Biochemist: The target is a DUF2442 domain-containing protein from Bacteroidota: MEIEVKKVWFADDHIFIQTVSGEERSHPLKWFPKLLNASIDERESYELSPFGIHWEKLDEDLSFEGFFS

The starting binder is a nanobody, numbered sequentially along its chain: EVQLVESGGGLVQPGGSLRLSCAASGFTVVAQNMSWVRQAPGKGLEWIGRIKFVGSTKYNPSLQSLVTISRDNSKNTLYLQMNSLRAEDTATYYCARREHGPPDTLYWGQGTTVTVSS

A model of the two together, with the target as the first chain:
């Protein structure tokens, strides 16, 4: 079953996702130095795809599967 | 359990072509960023390229005209198409997936060996 994400945000040195069913998951930003060291504007400049979050400028990607494993 | 199994290697003449396969289990190939690397005998690892889940590819500049990475979701398989093969392309070829986290985990298979020789 595919993970459908409704919302992405940053809080408490974590990146969060919320699914359309309301489930929330997060990762510590320290796992992703490119995101950790990025400005707020850079962090928020992402593209959502069916499979994950893509930061073209930062050359970073987080899969939705990774939040649930 | 995450597993990657490379196949399709063998003996090929210079100028020939091969398509290598990487069959995956325990995850969905099209939902992950995937890479190909190779190791020639007595040498270190050499990066060939990667495909992101958004579909974009990037290749080692020295190889980019000779290689193409693709995926087949119905078979959960990653491919490496290699053309115009040369003796220096003799190597063991591996597909790879990195999982972020402490510690970072690298998943890769046993490799498939390509020998380019007349």

Structural biologist: Every structure and outcome here is a computed view of the interface, not a laboratory measurement.

Biochemist: Will T28R, in CDR1, let the binder engage the target more strongly?

Structural biologist: Yes, it is predicted to, and it becomes the reference, our best design so far. Threonine hydrogen-bonds to target E65, whereas arginine forms salt bridges with target E2 and E65 and rests against F51. Its length and positive charge seem to suit this acidic patch. Binder R98 also gains a salt bridge to target E60, and binder H100 meets target L62.

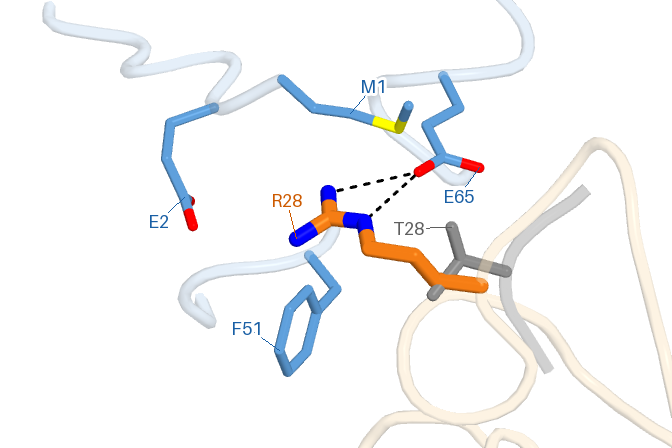
T28R is shown with target M1, E2, F51 and E65, with the old side chain gray, the new one orange and target residues blue. Only one of the repeated predictions is pictured each time, with dashes for its possible hydrogen bonds; the text goes by what most predictions agree on, which may be fewer bonds.

Biochemist: Is the version with F53L, in CDR2, a better binder than the reference?

Structural biologist: No, it is predicted to be far poorer. The phenylalanine lies against target S49, F51 to I53 and D61 to S63. With leucine, the binder cannot be placed reliably, which suggests that the broad ring helps seat it.

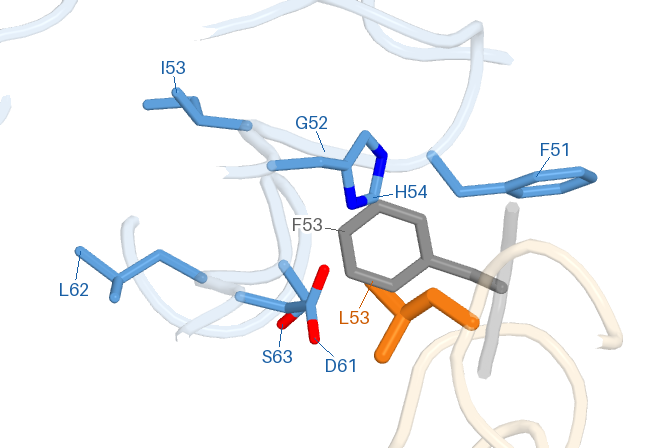
F53L is shown with target F51 to H54 and D61 to S63.

Biochemist: With P103G, in CDR3, would the binder lose grip?

Structural biologist: No, its predicted grip tightens greatly, and the change is kept. Proline makes no lasting contact, and glycine only brushes target W31. Nearby, though, binder H100 now presses against target H27 and hydrogen-bonds to it and to the backbone of target S63. A more flexible loop may let that histidine settle.

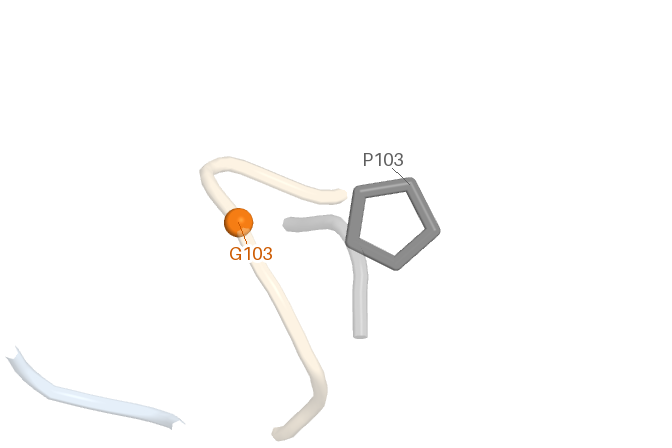
P103G is shown with no target residue close enough to draw.

Biochemist: Can R28Q+R98K, in CDR1 and CDR3, be regarded as beneficial?

Structural biologist: No, the pair is predicted to be detrimental. Binder R28 has a salt bridge to target E65 and contact with F51, while glutamine merely grazes E65. Binder R98 holds target E60 and the D61 backbone, while lysine, despite its charge, finds no steady partner. Either loss could be responsible.

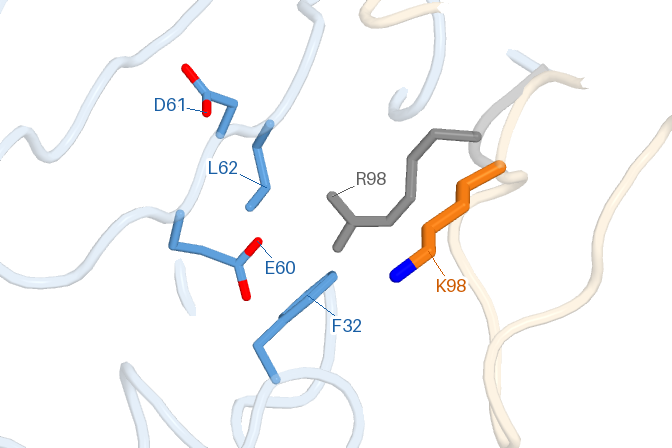
R98K is shown with target F32, E60, D61 and L62.

Biochemist: Where does F53T land relative to the reference?

Structural biologist: Far below it in the predictions, with no dependable binding pose. Small, polar threonine probably cannot cover the surface that the ring occupies around target F51, G52 and L62.

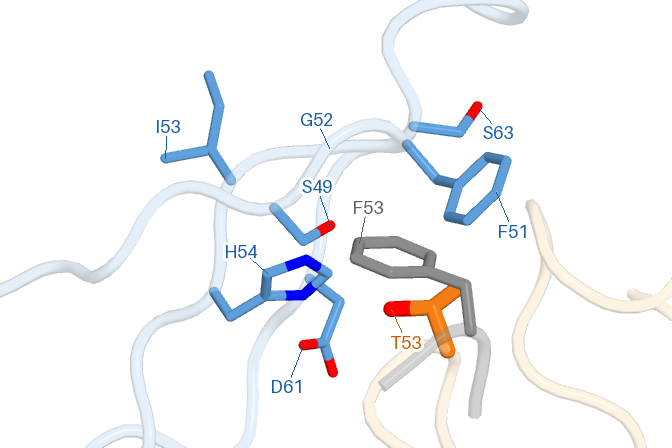
F53T is shown with target S49, F51 to H54, D61 and S63.

Biochemist: Would Q32T+N33D, in CDR1, bind better or worse?

Structural biologist: Worse, as modelled. Binder Q32 hydrogen-bonds to target S63 and E65, but the shorter threonine hardly reaches E65. At position 33, a hydrogen bond to target D61 gives way to a like charge beside it. Binder K52 also loses its salt bridge to D61, though binder R98 gains one. Lost bonds and repulsion are both plausible causes.

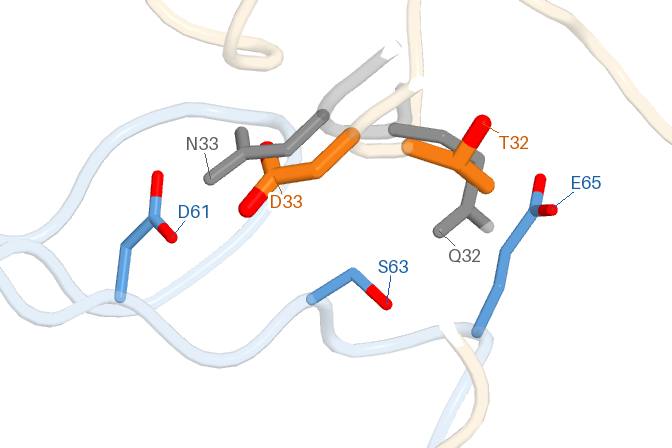
Q32T+N33D is shown with target D61, S63 and E65.

Biochemist: Will N33I let the binder engage more strongly?

Structural biologist: No, weaker engagement is predicted. Isoleucine still touches target D61 but cannot hydrogen-bond to it. Binder Q32 loses its bond to target S63, and binder V54 leaves target H54. A new salt bridge from binder K58 to target D59 apparently does not compensate.

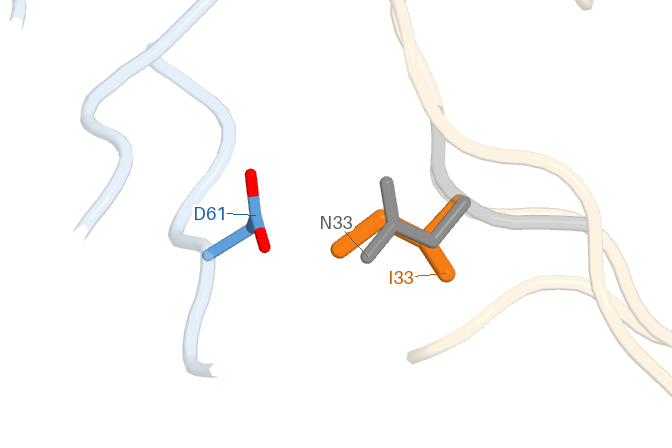
N33I is shown with target D61.

Biochemist: Does G101L, in CDR3, make a better binder?

Structural biologist: No, a far poorer one is expected. Glycine only skims target W31, and leucine leaves the binding pose uncertain. The loop may need glycine's small size or backbone freedom here.

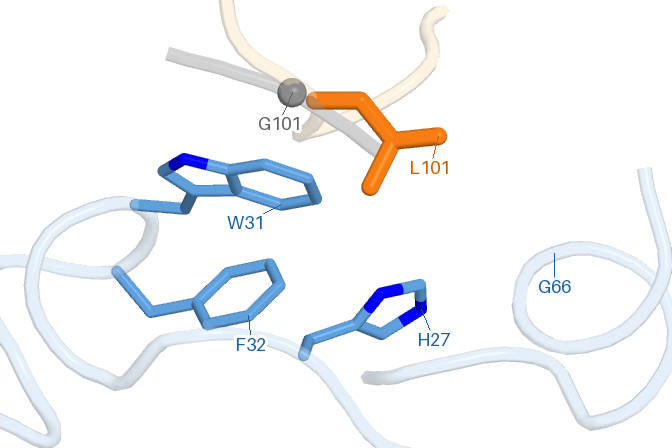
G101L is shown with target H27, W31, F32 and G66.

Biochemist: If the R98L variant were made, would it lose grip?

Structural biologist: Yes, its computed grip loosens sharply. Leucine replaces neither the salt bridge to target E60 nor the hydrogen bond to the D61 backbone. Binder H100 also loses target H27 and L62, so the arginine may help position the rest of CDR3.

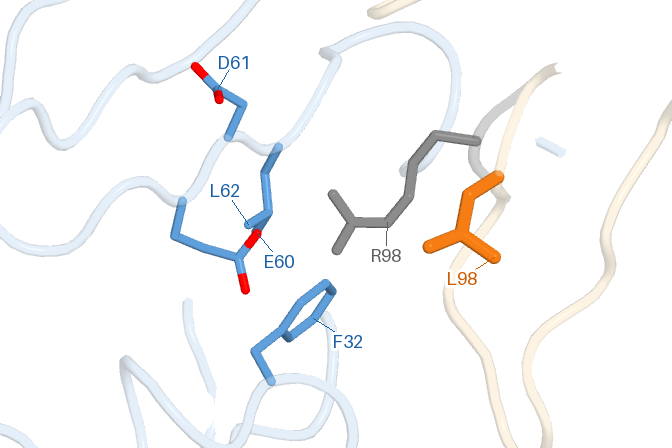
R98L is shown with target F32, E60, D61 and L62.

Biochemist: Is G101F beneficial for engagement?

Structural biologist: No, it is predicted to be highly detrimental. With a ring replacing the glycine near target W31, no reliable pose emerges. As with leucine, bulk seems unwelcome.

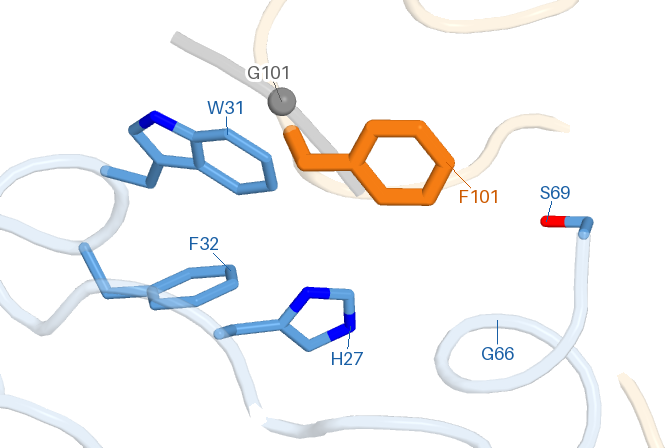
G101F is shown with target H27, W31, F32, G66 and S69.

Biochemist: Where does H100E, in CDR3, land?

Structural biologist: Below the reference, by prediction. The histidine nestles among target H27, L62, S63, G66 and F67, hydrogen-bonding to H27 and the S63 and G66 backbones. Glutamate bonds to target S63 and touches F32, but seems to fill the site less well, even though binder R28 regains its salt bridge to target E2.

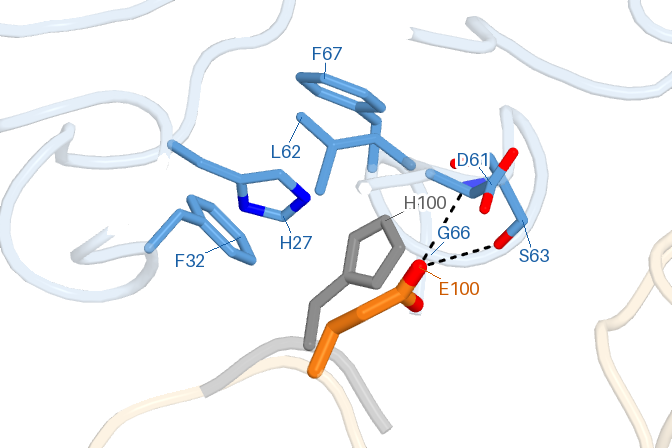
H100E is shown with target H27, F32, D61 to S63, G66 and F67.

Biochemist: Would F27W, in CDR1, bind better or worse?

Structural biologist: Far worse, according to the prediction. Either ring only grazes target E65, so local contacts do not explain it. Binder H100 loses its hold on target F67 and the G66 backbone, which hints at an indirect effect.

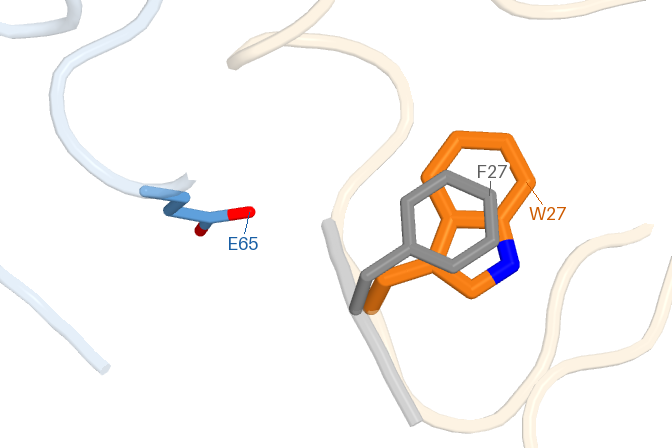
F27W is shown with target E65.

Biochemist: Will F53L strengthen engagement now that the reference carries P103G?

Structural biologist: No, predicted engagement is again far weaker. The ring's fit around target F51 and L62 gives way to an uncertain pose, so the altered CDR3 does not appear to make it dispensable.

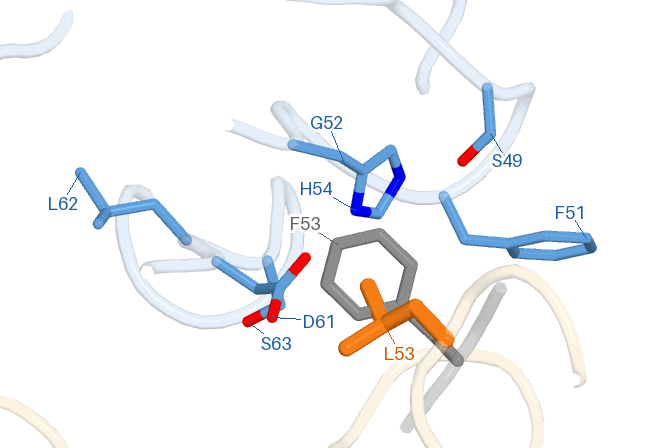
F53L is shown with target S49, F51, G52, H54 and D61 to S63.

Biochemist: Is the version with V30A, in CDR1, the better binder?

Structural biologist: No, it is modelled as poorer. Both side chains touch target F51, so the partner is unchanged. Alanine presumably buries less of that hydrophobic ring.

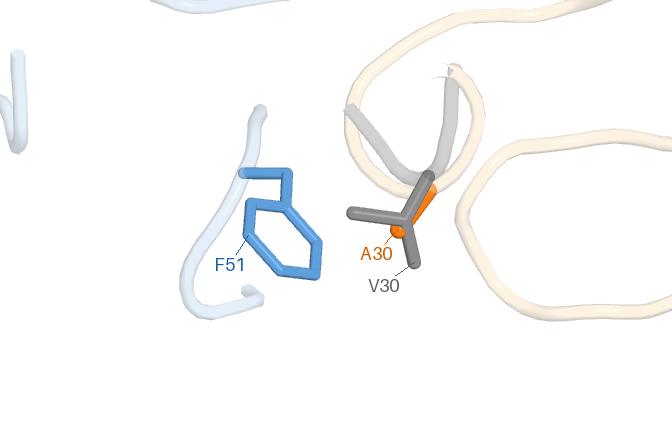
V30A is shown with target F51.

Biochemist: Would F53M+H100M loosen the grip?

Structural biologist: Yes, the predicted loss is large. Binder M53 keeps target F51 and S63 and adds H54, but gives up G52, D61 and L62. Binder M100 touches target F32 and L62 without histidine's hydrogen bonds, and binder Q32 loses its bond to target S63. Flexible chains may substitute poorly for rings, though neither change can be blamed alone.

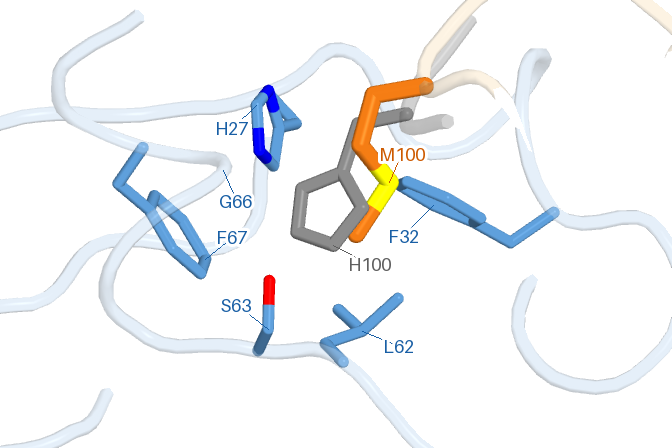
H100M is shown with target H27, F32, L62, S63, G66 and F67.

Biochemist: Can N33V+K52N, in CDR1 and CDR2, be regarded as beneficial?

Structural biologist: Yes, it is predicted to help, and it becomes the reference. Valine keeps contact with target D61 without the hydrogen bond. At position 52, salt bridges to target D59 and D61 give way to hydrogen bonds with target H54 and D61. Binder K58 now pairs with target D59, and binder R28 with target E2. The rearranged network may fit better, but the credit cannot be divided between the changes.

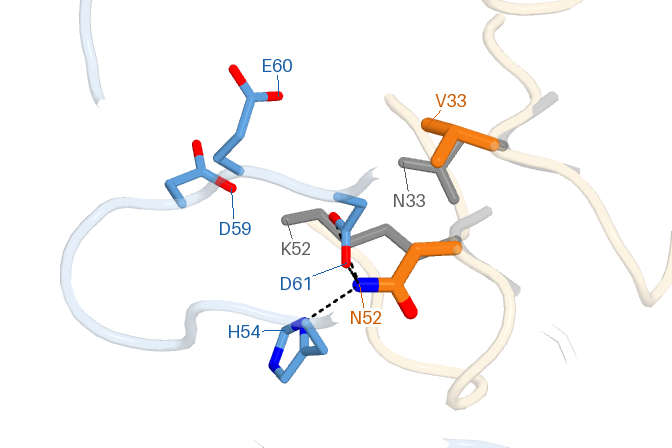
N33V+K52N is shown with target H54, D59, E60 and D61.

Biochemist: Where does F53W land against this reference?

Structural biologist: Far below it, as computed. Tryptophan keeps phenylalanine's partners and adds a hydrogen bond to target S49, while binder V54 loses target H54. The larger ring may displace its neighbour, but the contacts hardly explain so large a drop.

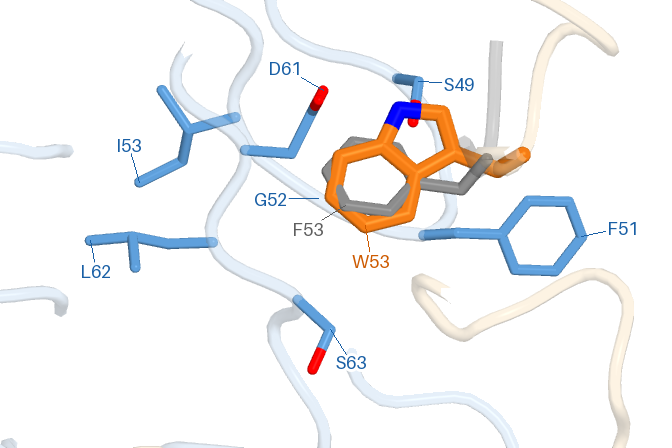
F53W is shown with target S49, F51 to I53 and D61 to S63.

Biochemist: With N33V+K52N in place, would G101F bind better or worse?

Structural biologist: It is again predicted to bind far worse. Where glycine only skims target W31, the ring now lies against target H27, W31, F32 and G66. Binder R28 gains target F51 but loses its E65 salt bridge, while binder R98 and H100 lose their hydrogen bonds to target D61 and H27, respectively. The added packing seems to disturb the surrounding interface.

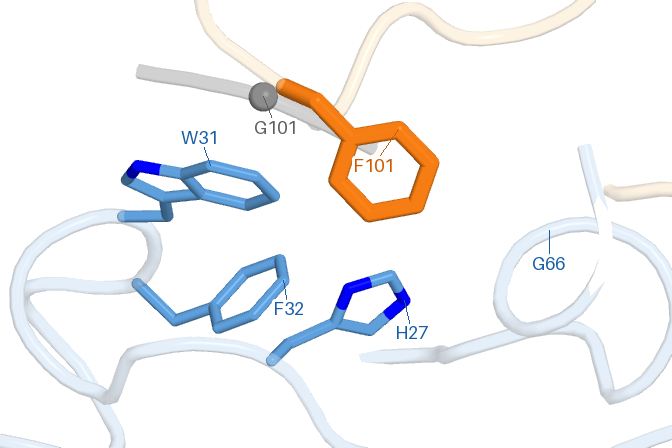
G101F is shown with target H27, W31, F32 and G66.

Biochemist: Will G101Y let the binder engage more strongly?

Structural biologist: No, far less strongly, as modelled. Tyrosine covers the same patch as phenylalanine and hydrogen-bonds to target H27, while binder H100 loses its own bond there. Binder R98 and H100 gain links to target D61, but binder R28 loses its salt bridges to target E2 and E65. Again, bulk here appears to cost more than it adds.

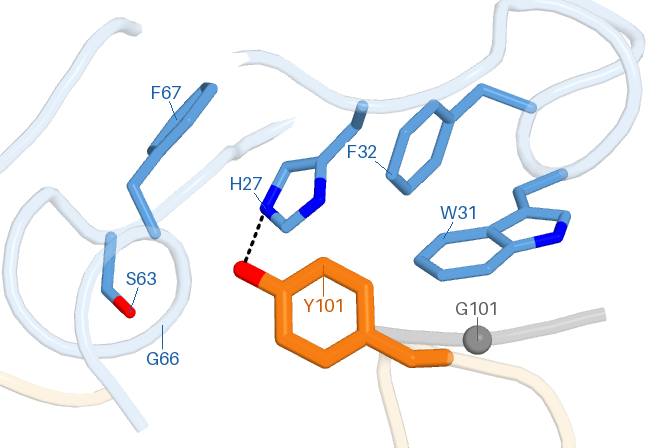
G101Y is shown with target H27, W31, F32, S63, G66 and F67.

Biochemist: Which design is best overall?

Structural biologist: The one carrying T28R+N33V+K52N+P103G. It is predicted to bind far better than the start, with a confidently modelled interface: EVQLVESGGGLVQPGGSLRLSCAASGFRVVAQVMSWVRQAPGKGLEWIGRINFVGSTKYNPSLQSLVTISRDNSKNTLYLQMNSLRAEDTATYYCARREHGPGDTLYWGQGTTVTVSS

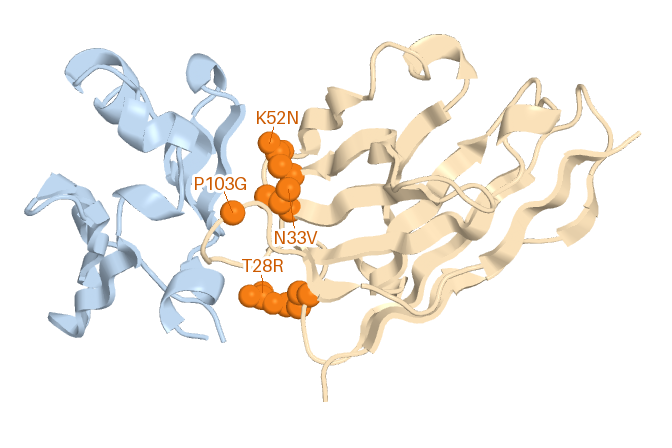
The whole final complex is shown with the target pale blue, the binder pale orange and the side chains that differ from the start as orange spheres.

Biochemist: What does this target want from a binder?

Structural biologist: The predictions favor well-fitted rings: binder F53 on the surface around target F51, G52 and L62, and binder H100 among target H27, S63, G66 and F67. They favor positive charges facing the acidic residues, with binder R28 at target E2 and E65 and binder R98 at target E60. Binder R50 and K58 also pair with target D59.

Around these, the favored binder has V30 against target F51, Q32 hydrogen-bonding to target S63 and E65, and V33 together with N52 at target D61. Glycine is preferred at binder positions 101 and 103, probably because it lets CDR3 seat its histidine.

The predictions argue against bulk at binder position 101, tryptophan at 27, shrinking V30, isoleucine alone at 33, and the replacements tried for F53, R98 and H100. A negative charge beside target D61 is also suspect. Extra contacts at one position are no gain in these models when they come at the expense of established ones elsewhere.